# Editing a minibinder against a Pseudomonas lysozyme inhibitor

A histidine in a β-strand marks one side of the binding site on this lysozyme inhibitor from Pseudomonas, and the tip of a 65-residue helical minibinder lay against it. All structures and outcomes here were computed, and none was measured in an assay.

Target sequence (possibly one domain of the protein): MKLTPSLLLGTLFTCCALQATAADQYLPDLVQKAPYKAAYAKMLVLPEWISQAKGTATPLRKVKLGDDTVLVGNVCKPHDCKDNQLVVVFNAKGTQSWGLLATREDSDGAFEKHYLGSPSEAVRALLETTFERDNPDD

Starting binder: MTKIEKANELAKEKAGYDVKTILKLAKEFDEYVKKNGYEDKPQKIMADYLFEFLKEKGLITESEI

A model of the two together, with the target as the first chain:
Amino acid sequence: MKLTPSLLLGTLFTCCALQATAADQYLPDLVQKAPYKAAYAKMLVLPEWISQAKGTATPLRKVKLGDDTVLVGNVCKPHDCKDNQLVVVFNAKGTQSWGLLATREDSDGAFEKHYLGSPSEAVRALLETTFERDNPDD
Amino acid sequence: MTKIEKANELAKEKAGYDVKTILKLAKEFDEYVKKNGYEDKPQKIMADYLFEFLKEKGLITESEI
């Protein structure tokens, strides 16, 4: 009677220490986490690239605004990035957010600007300065 | 106040400024946009679609637009 011991050496070590990539470096990632998710939601109800920040972004920046340190981010519409941009500011605690939605019909036109979340004059000026930094064309 | 700003504030008001309700409306509006093929429309027209969506939900009336 035969019984051959089958040698099964099939240990696939999957590294279980999958680290979530990139910390909160970008607006799309930040708005998935408390408290930023709730703050961002209170700012707007608009299409998914805006409401879920699903688009192209540059790294988040900490910016001093008076005595406060605020967090500044952006996202733009996939495939229409230059003509459809959102700048977002969070307060230091991440409990409030404000936005500048800048849209135009074509790259030769002027942007229409829409302020979200009722920003103060100081926050509005920061939103504008941030937008101008990202769009140095006249 | 732009039309987009008005539509956005009205949606939040009708949600009672409740975060879970706002998030649900945002998701439902995203689905509405996709279902109707509105993703490629100019963003200024999105205010009109948001008003339309809110009316279909029974959250606003024509007089509120």

The binder's first helix ran from the target's H114 to its L44–P47 loop. The second helix met that loop and the target helices flanking it, and the third reached T103 and E112 on the target's strands. Each design was made from, and compared with, the best design so far.

## Design 1: F29M

F29, in the binder's second helix, rested on the target's L46 and P47. With methionine there, the predicted interface was worse than that of the starting design. The complex could not be modelled with confidence, so the cause is uncertain, but a flexible chain may cover this nonpolar patch less well than a flat ring. F29 stayed.

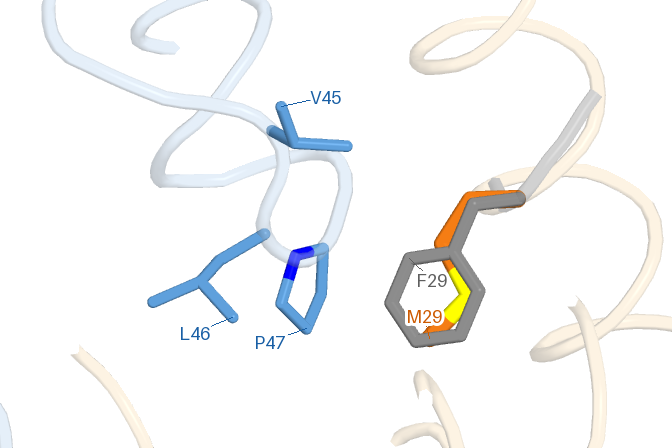
F29M near target V45, L46 and P47, with the old side chain in gray, the new one in orange and target residues in blue. Here and below, any dashes link polar atoms that lie close in one sampled model; the text counts only contacts that most of the models share.

## Design 2: V19I

V19, also in the second helix, lay against the target's A38 and K42. Predicted binding went down with isoleucine, and the edit was dropped. No reliable placement emerged to show whether the extra carbon crowded the target's helix.

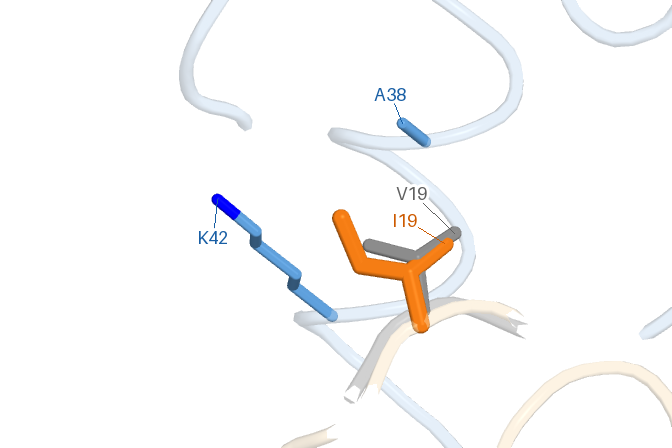
V19I beside target A38 and K42.

## Design 3: I4L

I4, in the binder's first helix, touched the target's L46, L101 and H114. Swapping in leucine was expected to leave binding about the same. L4 kept L46 and H114 but lost L101, and the binder's I22 left the target's A41, so neither contact seemed essential. The starting design remained the best so far.

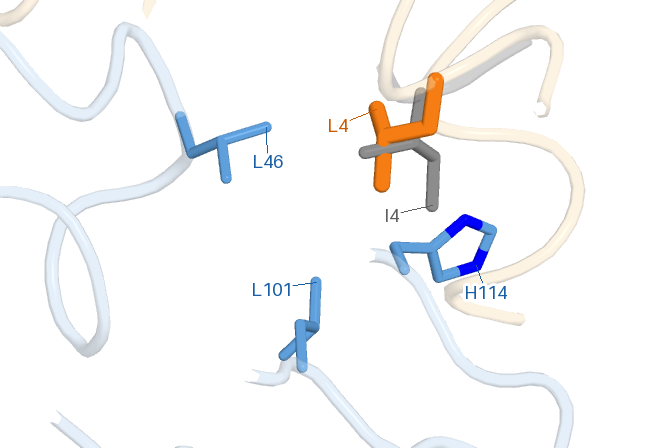
I4L among target L46, L101 and H114.

## Design 4: I4V, D30N and K41S

Three binder residues changed together. I4 touched the target's L46, L101 and H114. D30, in the second helix, lay on the target's P47 and E48 and hydrogen-bonded to S51 and the E48 backbone, with its negative charge close to that of E48. K41, in a binder loop, only grazed the target's K77.

The modelled interface was better than that of the best design so far, and all three edits were carried forward. V4 touched only H114. N30 kept both hydrogen bonds without the like-charge pairing. S41 made no lasting contact, while the binder's D40 gained a salt bridge to K77. Relief of repulsion is plausible, but this design could not assign credit to any one edit.

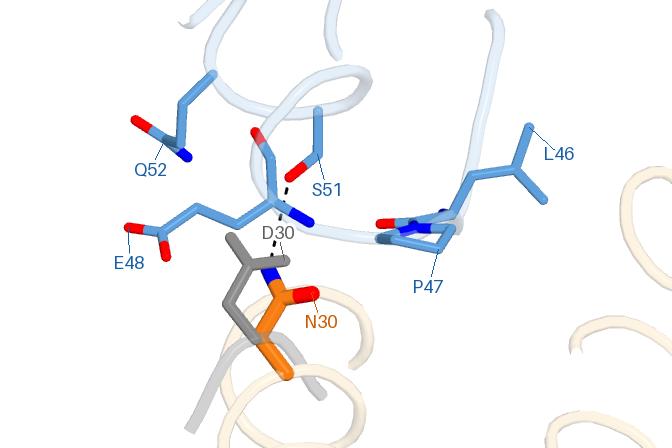
D30N near target P47, E48 and S51.

## Design 5: V4N

The binder's V4 leaned on the target's H114. Asparagine sent predicted binding sharply down and left the binder's position uncertain. A polar amide probably suited the neighbourhood of the target's L46 and L101 poorly. Valine was retained.

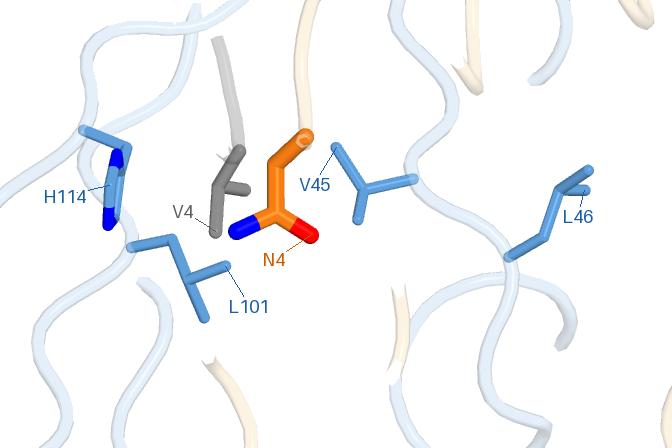
V4N near target L46, L101 and H114.

## Design 6: A26Q and S41K

A26, in the binder's second helix, touched the target's V45, while the loop residue S41 had no persistent partner. Together the edits were expected to make binding much tighter, and both were kept.

Q26 still touched V45, reached the target's S51 and hydrogen-bonded to the backbone of L44. The restored K41 made no stable contact, and the binder's D40 lost its salt bridge. Glutamine, long enough to bring an amide to the target's backbone, was the likelier contributor, although it was not tested alone.

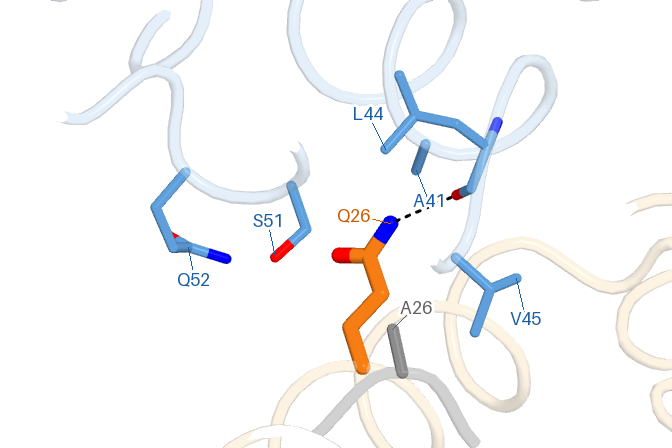
A26Q near target L44, V45 and S51.

## Design 7: T2Q

T2, just before the binder's first helix, lay against the target's H114 and hydrogen-bonded to it. The computed interface with glutamine was far worse than that of the best design so far. Q2 made both kinds of contact too, and the only loss was between the binder's E5 and the target's Y115. That hardly explained so large a drop. T2 stayed.

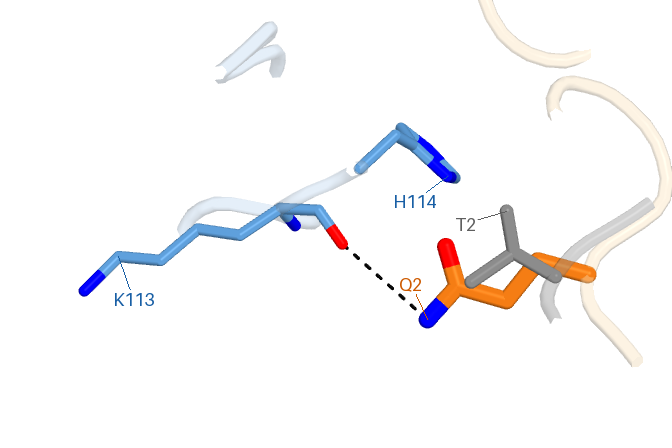
T2Q beside target K113 and H114.

## Design 8: E5V

E5, in the binder's first helix, lay across the target's H114 and Y115 and hydrogen-bonded to the Y115 backbone. Predicted binding fell steeply with valine, which was discarded. V5 touched only H114. Its short, nonpolar side chain could not make the hydrogen bond and apparently could not reach the tyrosine.

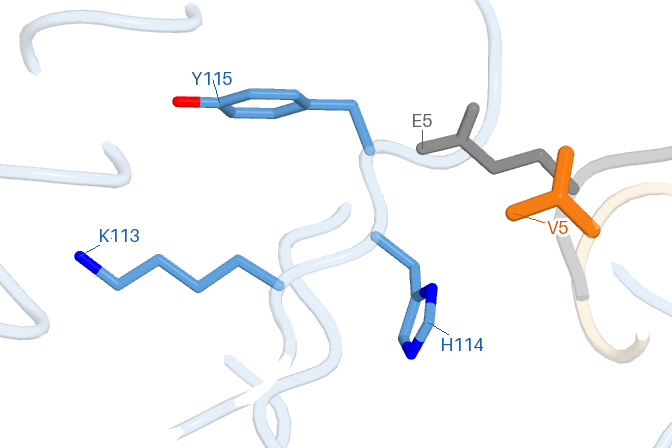
E5V beside target H114 and Y115.

## Design 9: Q43M

Q43, in the binder's third helix, hydrogen-bonded to the target's W49 and touched K77 and T103. Introducing methionine was predicted to tighten binding, and this became the best design so far. The new side chain settled against the target's P47, I50, L101 and T103, a mostly nonpolar group that probably rewarded burial more than a hydrogen bond. Elsewhere, the binder's Q26 gained a bond to the target's A41 backbone, and the salt bridge from D40 to the target's K77 returned.

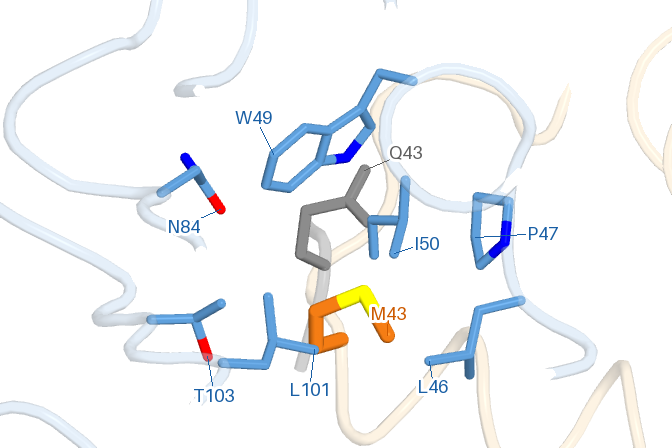
Q43M among target P47, W49, I50, L101 and T103.

## Design 10: V4I

The binder's V4 touched only the target's H114, and this edit restored the original isoleucine. The modelled interface was worse than that of the best design so far, so valine stayed. I4 regained the target's L46, but the binder's M43 lost the target's L101, and the bonds just gained by Q26 and D40 disappeared. The larger side chain may have shifted the binder slightly, which would favor valine in this background.

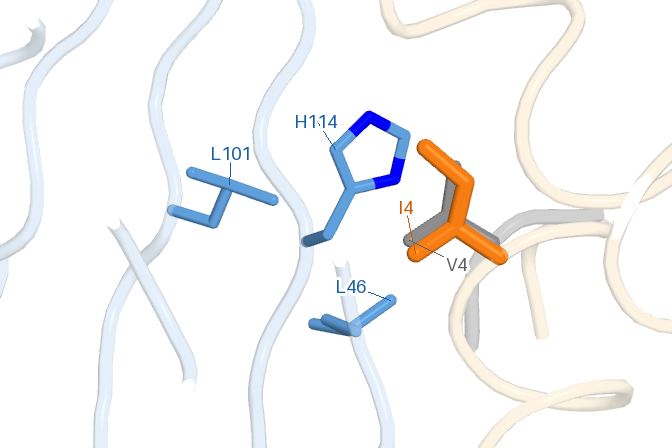
V4I among target L46, L101 and H114.

## Design 11: A11M

A11, in the binder's first helix, sat against the target's V45. Predicted binding dropped a long way with methionine. M11 still touched V45, but the binder's N8 lost the target's L46, and F29 lost P47. The added bulk probably held the binder away from the loop, and alanine was retained.

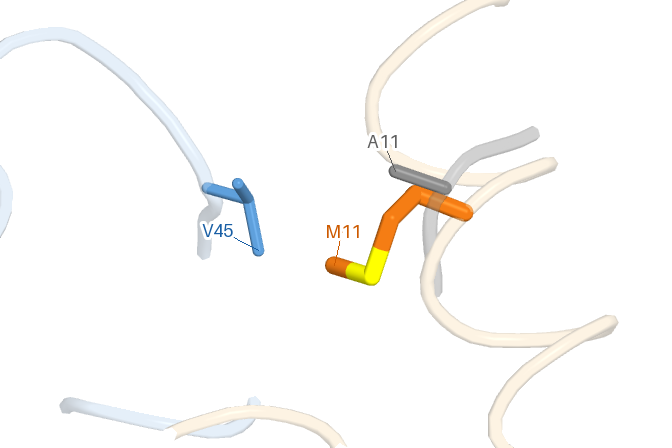
A11M beside target V45.

## Design 12: Y17A

Y17, in the loop between the binder's first two helices, only brushed the target's K42. Trimming it to alanine was expected to strengthen binding, and the edit was carried forward. A17 was equally peripheral. The binder's K12 gained contact with the target's L44 but lost a hydrogen bond to the target's M43 backbone, while Q26 traded its backbone partners A41 and L44 for L46. The benefit was presumably indirect, and these exchanges did not clearly account for it.

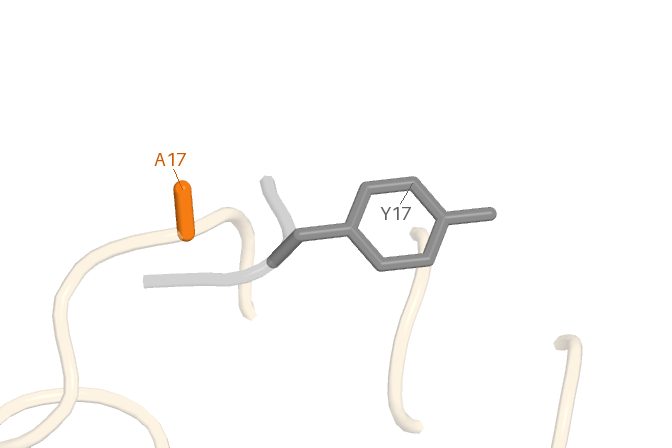
Y17A, with no target residue close enough to be drawn.

## Design 13: K44H

K44, in the binder's third helix, formed salt bridges with the target's E105 and E112. The computed interface with histidine was about equal to that of the best design so far. H44 scarcely reached either glutamate, suggesting that the bridges contributed little, as is common when water competes for charged groups. Lysine stayed.

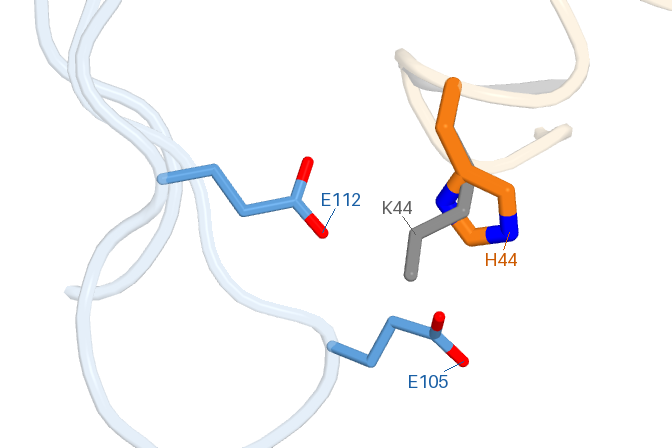
K44H near target E105 and E112.

## Design 14: M43Q

The binder's M43 lay among the target's P47, I50, L101 and T103. On returning it to glutamine, predicted binding went far down, and methionine was kept. Q43 held L101 and T103 but lost P47 and I50, and the binder's N8 and Q26 both lost contacts with the target's L46. The binder's N30 regained hydrogen bonds to the target's E48 and S51, which apparently could not offset the poorer nonpolar fit.

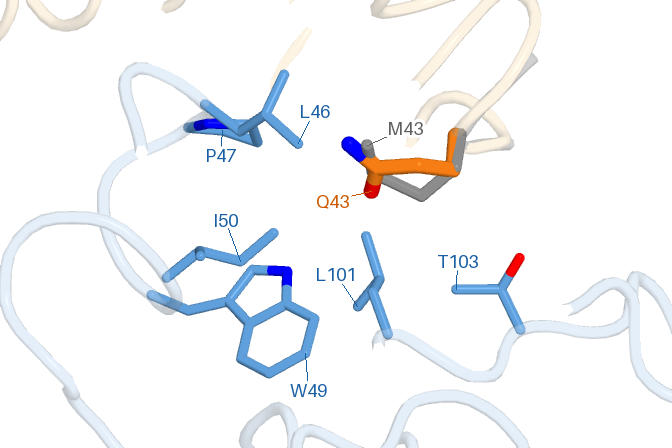
M43Q among target P47, I50, L101 and T103.

## Design 15: E5N

The binder's E5 touched the target's H114 and Y115 and bonded to the Y115 backbone. Putting asparagine there was predicted to weaken binding, so E5 stayed. N5 kept H114 and the hydrogen bond but no longer lay against Y115. The loss was milder than with valine, suggesting that the bond mattered and that glutamate's length or charge added something further.

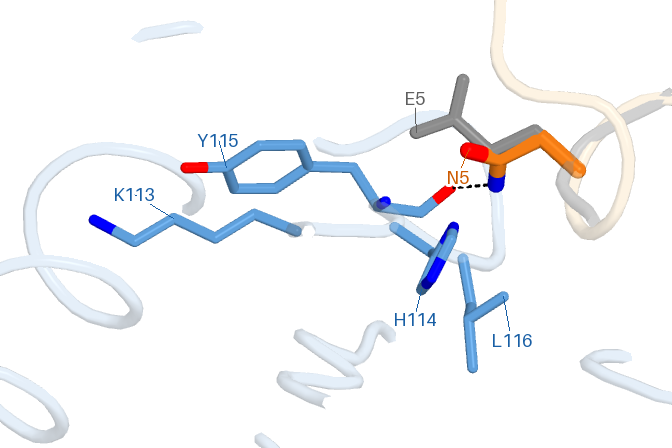
E5N beside target H114 and Y115.

## Design 16: F29M

The binder's F29 still rested on the target's L46 and P47, now with different neighbours than in design 1. The modelled interface with methionine was far worse than that of the best design so far, and F29 stayed. M29 touched V45 as well as L46 and P47, while the binder's Q26 moved its backbone bond from the target's L46 to L44. The ring's shape and rigidity seemed to matter more than touching an additional residue.

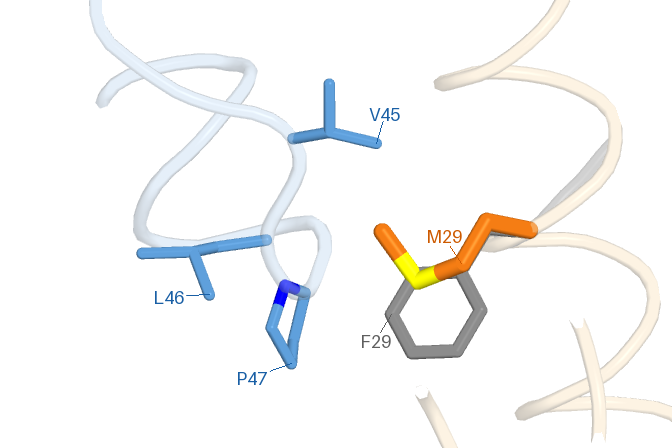
F29M against target V45, L46 and P47.

## The resulting binder

Design 12 was the best overall, carrying I4V, Y17A, A26Q, D30N and Q43M. Its interface was modelled with confidence, and its predicted binding was far better than that of the starting design.

Final binder: MTKVEKANELAKEKAGADVKTILKLQKEFNEYVKKNGYEDKPMKIMADYLFEFLKEKGLITESEI

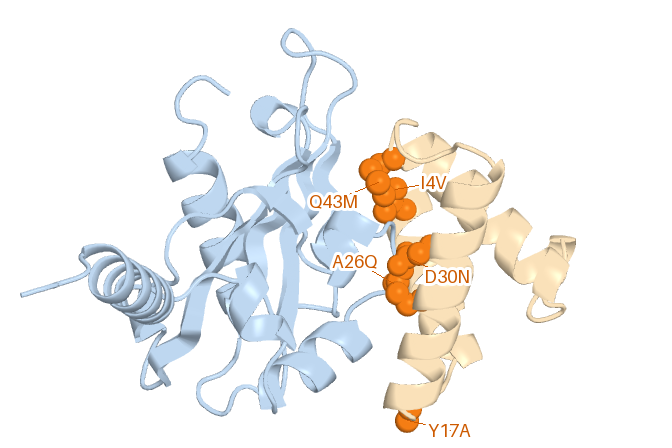
The whole final complex, with the target in pale blue, the binder in pale orange and side chains that differ from the start as orange spheres.

## What the target wants from a binder

The predictions favored a close fit around the target's L44–P47 loop. That meant an aromatic ring at binder position 29 over L46 and P47, a small residue at 11 against V45, and methionine at 43 among P47, I50, L101 and T103. The loop's backbone also took hydrogen bonds from the binder's N8, which was never varied, and Q26. Both Q26 and the neutral N30 beside the target's E48 belonged to improved designs, but neither was tested alone.

At the target's H114 and Y115, the predictions favored threonine at binder position 2, a small nonpolar valine at 4 and glutamate at 5, where it could bond to the strand's backbone. Valine was preferred to isoleucine at 19, and alanine to tyrosine at 17. The salt bridges from binder position 44 appeared dispensable.

The changes to avoid, by these predictions, were added bulk at binder positions 2, 4, 11 and 19, polar amides at 4 and 43, a shorter side chain at 5, and a flexible chain in place of the ring at 29.